# Editing a nanobody against a YCII-related domain protein

The target is a YCII-related domain-containing protein from Actinomycetes. All structures and binding outcomes here come from computation, not measurement.

Target sequence: MQFIMWSSHSPESEAGTPPSPELMADMAEFMNEVAQAGILVTAGGCPPSSQVVRITSEGGKITHTDGPFTETKELIGGFAIVDVKSMEEAVEWSTRFFKVGGGDGYGYVSPLFTGAGD

Starting nanobody: QVQLQESGGGLVQAGGSLRLSCAASGQTSGIDAMGWFRQAPGKEREFVALIDIEDGTTYYADSVQGRFTISRDNAETTVYLQMNSLKPEDTAVYYCAAMSLGYGGGFFIVVYWGQGTQVTVSS

Predicted structure:
Amino acid sequence: MQFIMWSSHSPESEAGTPPSPELMADMAEFMNEVAQAGILVTAGGCPPSSQVVRITSEGGKITHTDGPFTETKELIGGFAIVDVKSMEEAVEWSTRFFKVGGGDGYGYVSPLFTGAGD
Amino acid sequence: QVQLQESGGGLVQAGGSLRLSCAASGQTSGIDAMGWFRQAPGKEREFVALIDIEDGTTYYADSVQGRFTISRDNAETTVYLQMNSLKPEDTAVYYCAAMSLGYGGGFFIVVYWGQGTQVTVSS
């Protein structure tokens, strides 16, 4: 079963501050473990909200709002799609991600349906 | 996508030197850092060295500090690992890694791995 996992930017990443090299090395080792488990479908990151456009539809009217945004907890900072056996397994991988990263933030895990029999 | 090609591995006597190279190709403009990891038989892949592509800051594992030097060629997105005073415990497959934080650095960083190059240090 596929699940999408994502997190918001930390205040540091929203400001464009790179993670420490030690954190980068720890995260690279973690991502290797994810790949060796054969569960990773894809992963990616998004820039700070200053490069994001919000599209709003209200009453049939479409508007665009350029970032930056002050309320970023619902925006994607980074994401991964994994193929695992259960929601519990997906949540466990997401939990380990936050333990490696060590920072404050919000993360989400959702079933992903692609329309190809999901 | 980013492709990484390592070269420079081989067999060397203890106390000797080797220089590894890693050339990155493809969509390299988003790479924030490059580095080297190694995996000895029966062990987990471990960090060796990292260089920040933007400012050139370097970082090393304690086990290689003072013996290994990571450097880069800005024109070609190529990194090098100069390995001096090699020891038998340095025997491993050495993997180049390129890391894209995505300006986000959110849930996962994107890591591209090379195929690895064997380094064997005989006693």

Residues are numbered sequentially along each chain, not by an antibody scheme.

The starting binder lies against the target helix running through Pro21, Met24, Ala25, Ala28, Glu29 and Asn32. Its framework contributes Phe37, Arg45, Phe47 and Trp113, while CDR1 and CDR2 meet the helix's beginning. CDR3 reaches farther, setting Phe107 and Phe108 against the target's strands and Phe97. Each design is made from the running best and compared with it.

## Design 1: M99L + F107T + V110K

What happens when CDR3 trades methionine for leucine, phenylalanine for threonine, and valine for lysine?

Result: The combination is predicted to be beneficial and becomes the running best. Leu99 keeps target Met24 but loses Ala28. Phe107 spanned target Met5, Ser7, Gly78, Phe97 and Phe98, whereas Thr107 rests on Gly77 and Gly78. Lys110 gives up valine's faint touch on target Ala43, and binder Gly104 loses a hydrogen bond to target His9. These mostly reduced contacts do not explain the gain.

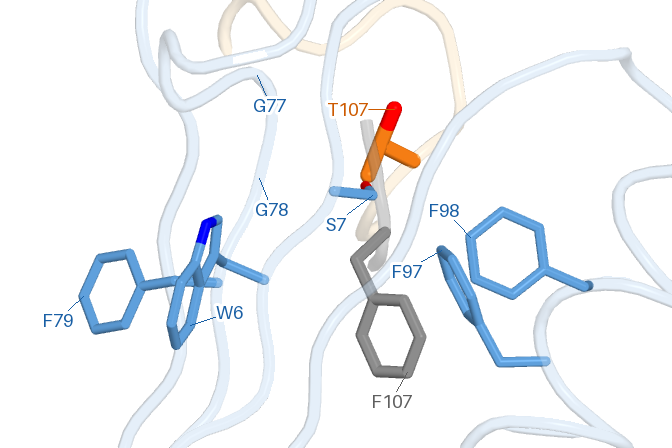
F107T near target Gly77, Gly78 and Phe97, with the old side chain gray, the new one orange and target residues blue. The close-ups each come from a single predicted structure, whose polar contacts are dashed; the description keeps to bonds found in a majority of the models.

## Design 2: A33E + V111I

How does the binder respond to glutamate in CDR1 and an extra carbon in CDR3?

Result: The pair is predicted to be strongly deleterious, with no reliable pose. Ala33 grazed target Met24, and Val111 rested on target Ala28. Charge or bulk may fit poorly against these nonpolar residues, but either edit could be responsible.

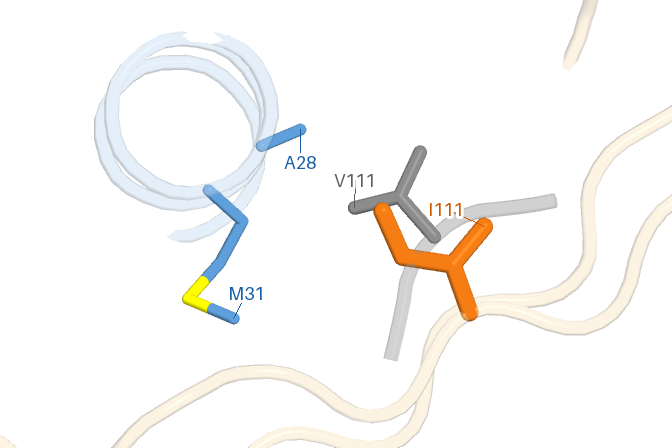
V111I beside target Ala28 and Met31.

## Design 3: T107D

Does a negative charge suit this CDR3 position?

Result: Aspartate is predicted to be deleterious. It exchanges threonine's packing on target Gly77 and Gly78 for hydrogen bonds to His9 and Ser13. Those bonds may not repay the cost of stripping water from a carboxylate.

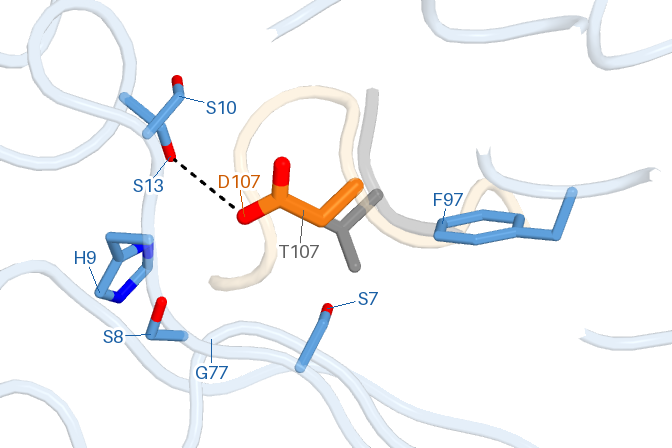
T107D with target His9, Ser13 and Gly77.

## Design 4: Y103N

What if a small amide replaces this CDR3 ring?

Result: The edit is predicted to be neutral and is not kept. Tyr103 lay against target Cys46 and Pro47, while asparagine only brushes Pro47. Binder Thr107 gains a hydrogen bond to the backbone of target Gly78, perhaps offsetting the lost packing.

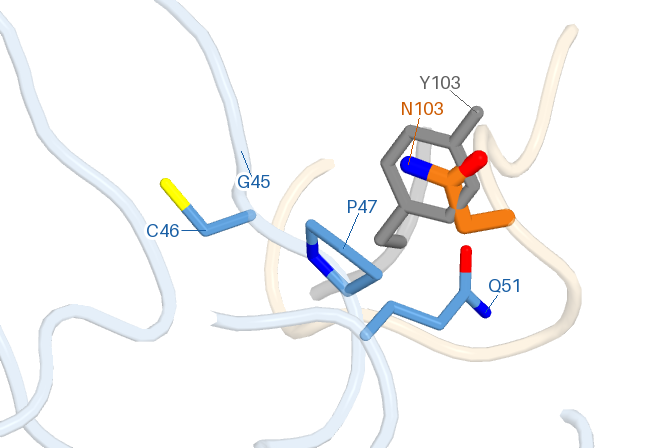
Y103N beside target Cys46 and Pro47.

## Design 5: D52N + L99D + G105D

What follows from removing a CDR2 charge and adding two to CDR3?

Result: Together these edits are predicted to be strongly deleterious, and the pose becomes uncertain. Asp52 had no stable contact, Leu99 covered target Met24, and Gly105 skimmed target Ser13 and Pro19. Aspartate against methionine is a plausible mismatch, though its effect is not isolated.

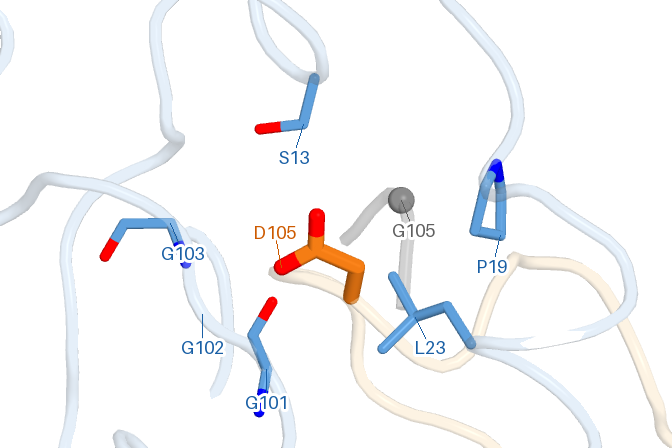
G105D near target Ser13 and Pro19, with the variant laid onto the earlier design's pose.

## Design 6: G104H + F108N

How does CDR3 fare with histidine replacing glycine and asparagine replacing phenylalanine?

Result: This design's edits are predicted to be strongly deleterious, leaving no dependable placement. Gly104 lightly touched target His9, Ser13 and Cys46, and Phe108 pressed on target Met31 and Ala43. Crowding at 104, lost hydrophobic surface at 108, or both could account for it.

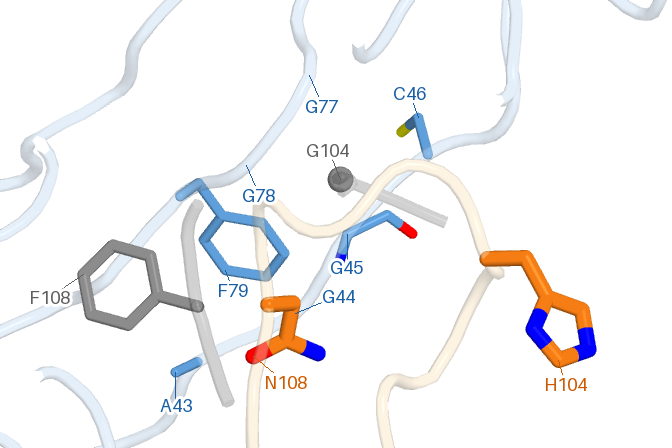
F108N and G104H near target Ala43, Gly45 and Cys46.

## Design 7: L99F + G104F + F108Y

What does a more aromatic CDR3 do?

Result: The set is predicted to be deleterious. The pose shifts, and Phe99 adds target Ala28 to its Met24 contact. Phe104 meets target Gly16 and Pro18 instead of glycine's neighbors, and binder Gly105 gains a backbone hydrogen bond to target Ser13. Tyr108 keeps target Ala43 but loses Met31. The added bulk may displace the loop.

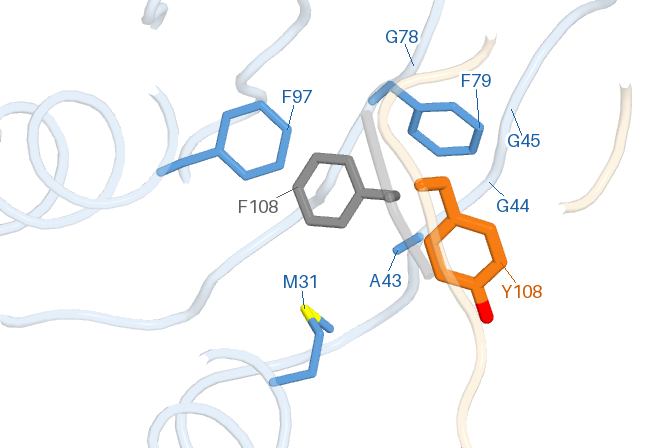
F108Y with target Met31, Ala43 and Phe97.

## Design 8: A33D + G104R + T107S

What comes of aspartate in CDR1, with arginine and serine in CDR3?

Result: These edits are jointly predicted to be deleterious. Asp33 presses on target Met24, which alanine only grazed, and binder Leu50 loses that contact. Arg104 finds no lasting partner. Ser107 replaces packing on target Gly77 and Gly78 with hydrogen bonds to their backbone. Charge beside Met24 may contribute to the decline.

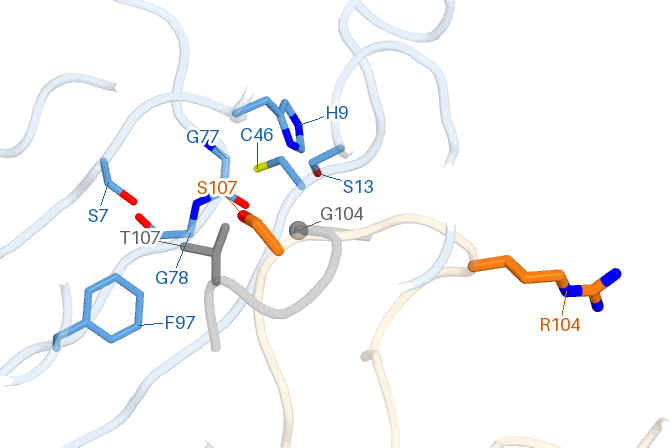
T107S and G104R near target His9, Gly77 and Gly78.

## Design 9: T57S + G102A

Does it matter if CDR2 loses a methyl group and CDR3 gains one?

Result: The exchange is predicted to be beneficial, and both edits join the running best. Neither threonine nor serine at 57 holds a contact. Ala102 just reaches target Gly44 and Gly45, where glycine had no steady partner. So little contact hardly explains the gain, although alanine may steady the loop.

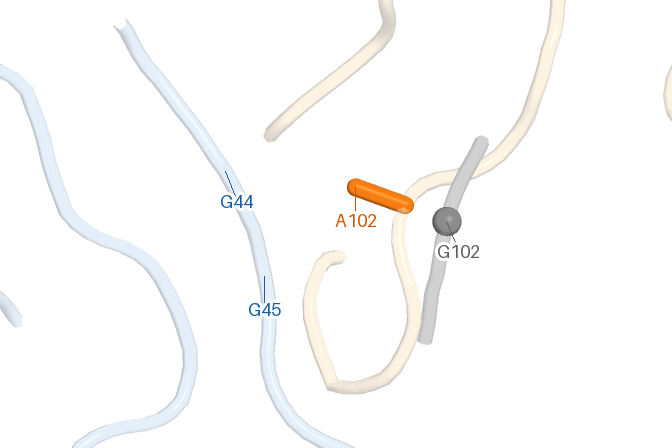
G102A beside target Gly44 and Gly45.

## Design 10: L101G + G106P

What if CDR3 becomes more flexible at one point and more rigid at another?

Result: This pairing is predicted to be beneficial and is carried forward. The pose shifts. Leu101 covered target Pro19 and Met24, whereas glycine merely brushes Gly45. Pro106 packs against target Phe97, replacing glycine's faint contacts with Ser13, Pro19 and Leu23.

Binder Phe37 gains packing on target Asn32, and binder Arg45 adds a backbone hydrogen bond to it. Binder Leu50 picks up target Ala25, while Phe47 loses its bond to target Glu29 and Ile109 leaves target Met24. The reshaped loop may seat the framework better.

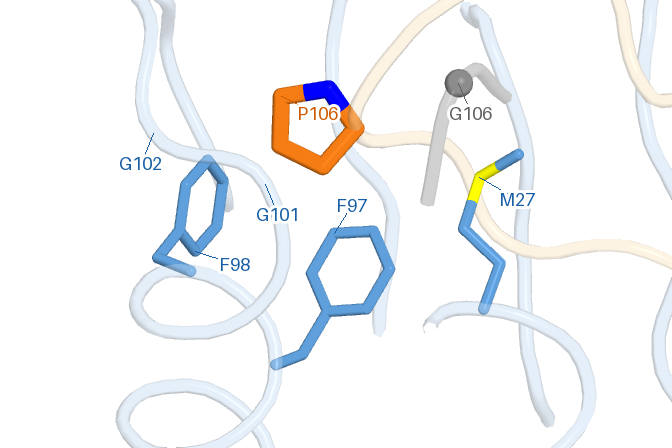
G106P near target Met27 and Phe97, with the old binder laid onto the new pose.

## Design 11: Y103I

Can a branched hydrophobic side chain stand in for CDR3's tyrosine?

Result: Isoleucine is predicted to be strongly deleterious. Tyr103 lay along target Gly45, Cys46, Pro47 and Pro48, but Ile103 only grazes Ser13 and Pro19. The framework's recently gained Asn32 contacts disappear, and binder Phe108 leaves target Trp6. A flat ring often suits prolines. Since asparagine was tolerated earlier, the ring may matter more in this pose.

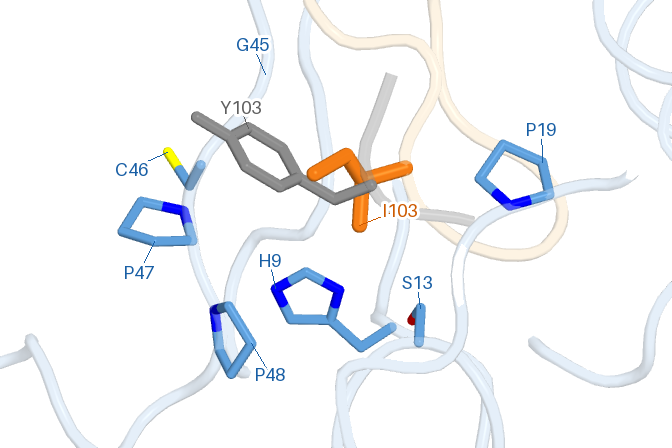
Y103I with target Pro19, Pro47 and Pro48.

## Design 12: A33T + Y59F + T107I

What is the effect of enlarging CDR1's alanine and removing hydroxyls from CDR2 and CDR3?

Result: The trio is predicted to be strongly deleterious. Each position keeps its target partners: Met24 for 33, Pro21, Glu22 and Ala25 for 59, and Gly77 for 107. Binder Phe47 regains its bond to target Glu29, but Leu50 leaves target Pro21, and the added Asn32 contacts vanish. The local contacts do not reveal which edit matters.

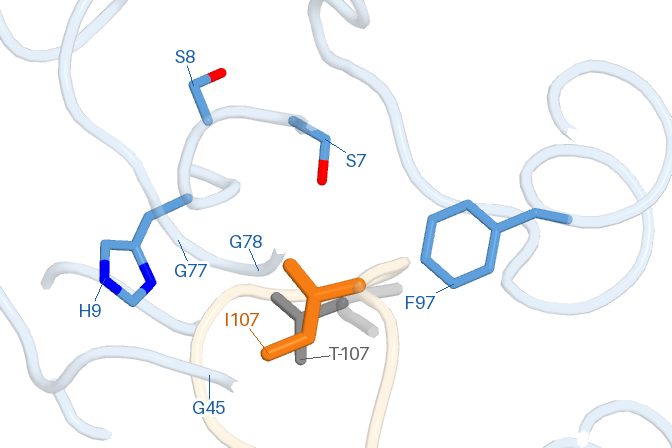
T107I near target Ser7, Gly77 and Gly78.

## Design 13: S57F

How does an aromatic ring fare at this CDR2 position?

Result: Phenylalanine is predicted to be deleterious. Ser57 now sits against target Pro21, which the ring scarcely reaches. Binder Phe37 and Arg45 again lose their added contacts with target Asn32, suggesting that bulk here disturbs the seating along the helix.

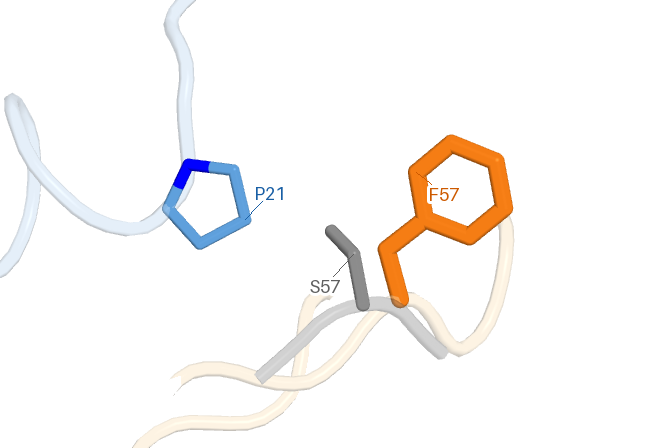
S57F beside target Pro21.

## Design 14: A33G

What happens when this CDR1 side chain is removed altogether?

Result: Glycine is predicted to be beneficial and enters the running best. Alanine's packing on target Met24 fades to a light touch. In CDR3, Ala102 gains target Pro19, Pro106 gains target Leu23, and Gly104 forms a backbone-to-backbone hydrogen bond with target Thr17. Tyr103 and Thr107 give up packing on target Gly45 and Gly77, respectively. The freed space may let CDR3 settle, consistent with the setbacks whenever position 33 grew.

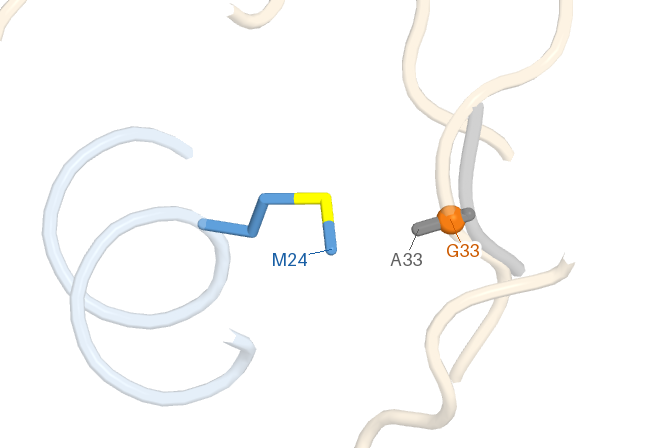
A33G beside target Met24.

## Design 15: Y103F + T107D

How does CDR3 respond to phenylalanine at 103 together with aspartate at 107?

Result: The two are predicted to be strongly deleterious. The pose shifts, and Phe103 keeps target Pro47 and gains Gly45 but loses His9, Cys46 and Pro48. Asp107 hydrogen-bonds to target Ser7 and packs on Gly77, both only brushed by threonine. New contacts form with target Met24, Glu29 and Cys46, but binder Phe37 and Arg45 lose their packing and hydrogen bonds at target Asn32. Aspartate's earlier result makes it a suspect, without clearing Y103F.

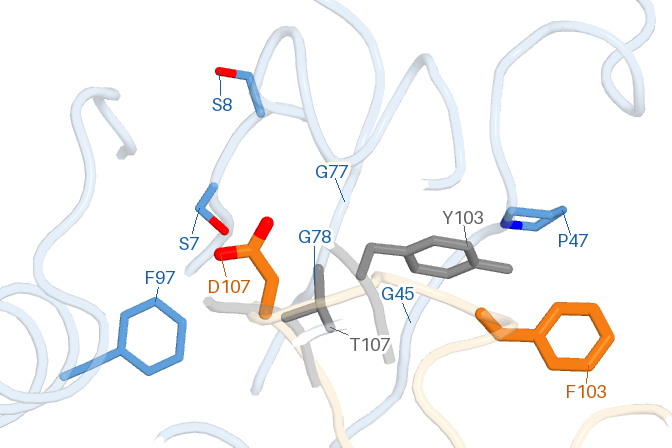
Y103F and T107D near target Ser7, Pro47 and Gly77, with the old binder laid onto the new pose.

## The final design

Design 14 is the overall best, carrying A33G + T57S + M99L + L101G + G102A + G106P + F107T + V110K. It is predicted to be far better than the start, with a confidently modelled interface.

Final nanobody: QVQLQESGGGLVQAGGSLRLSCAASGQTSGIDGMGWFRQAPGKEREFVALIDIEDGSTYYADSVQGRFTISRDNAETTVYLQMNSLKPEDTAVYYCAALSGAYGGPTFIKVYWGQGTQVTVSS

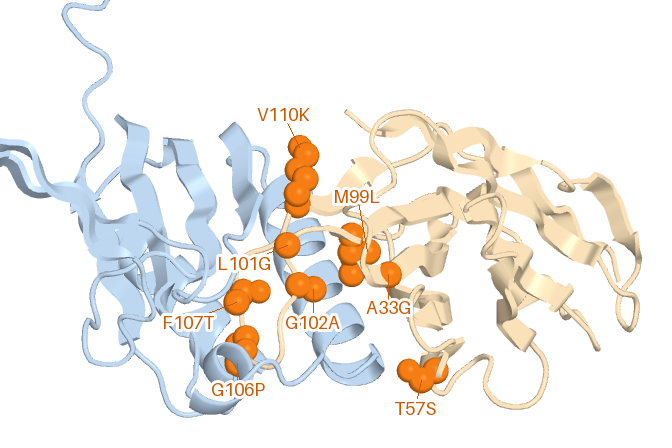
The final complex, with the target pale blue, the binder pale orange and side chains that differ from the start as orange spheres.

## What this target wants

The predictions favor largely nonpolar cover for the target helix. Binder Leu50, Tyr59, Leu99, Ile109 and Val111 span target Pro21 to Met31, with Phe37 and Phe47 alongside. Phe37, Trp113 and the hydrogen-bonding Arg45 hold target Asn32, and weakening that grip repeatedly accompanies predicted losses.

In CDR3, the favored arrangement sets Phe108 among target Met5, Trp6, Phe30, Phe79 and Phe97, with Tyr103 along Pro47 and Pro48. Pro106 meets target Leu23 and Met27, and Gly104 bonds to the backbone of target Thr17. Small residues are favored at binder positions 33, 57, 101, 102 and 104, and threonine at 107, though several were tested only in combinations.

The predictions argue against aspartate at 107, phenylalanine at 57 and isoleucine at 103. Less directly, they discourage charge beside target Met24, bulk at 104 and polar replacements for Phe108. Here, added contacts or hydrogen bonds alone are a poor guide to predicted binding.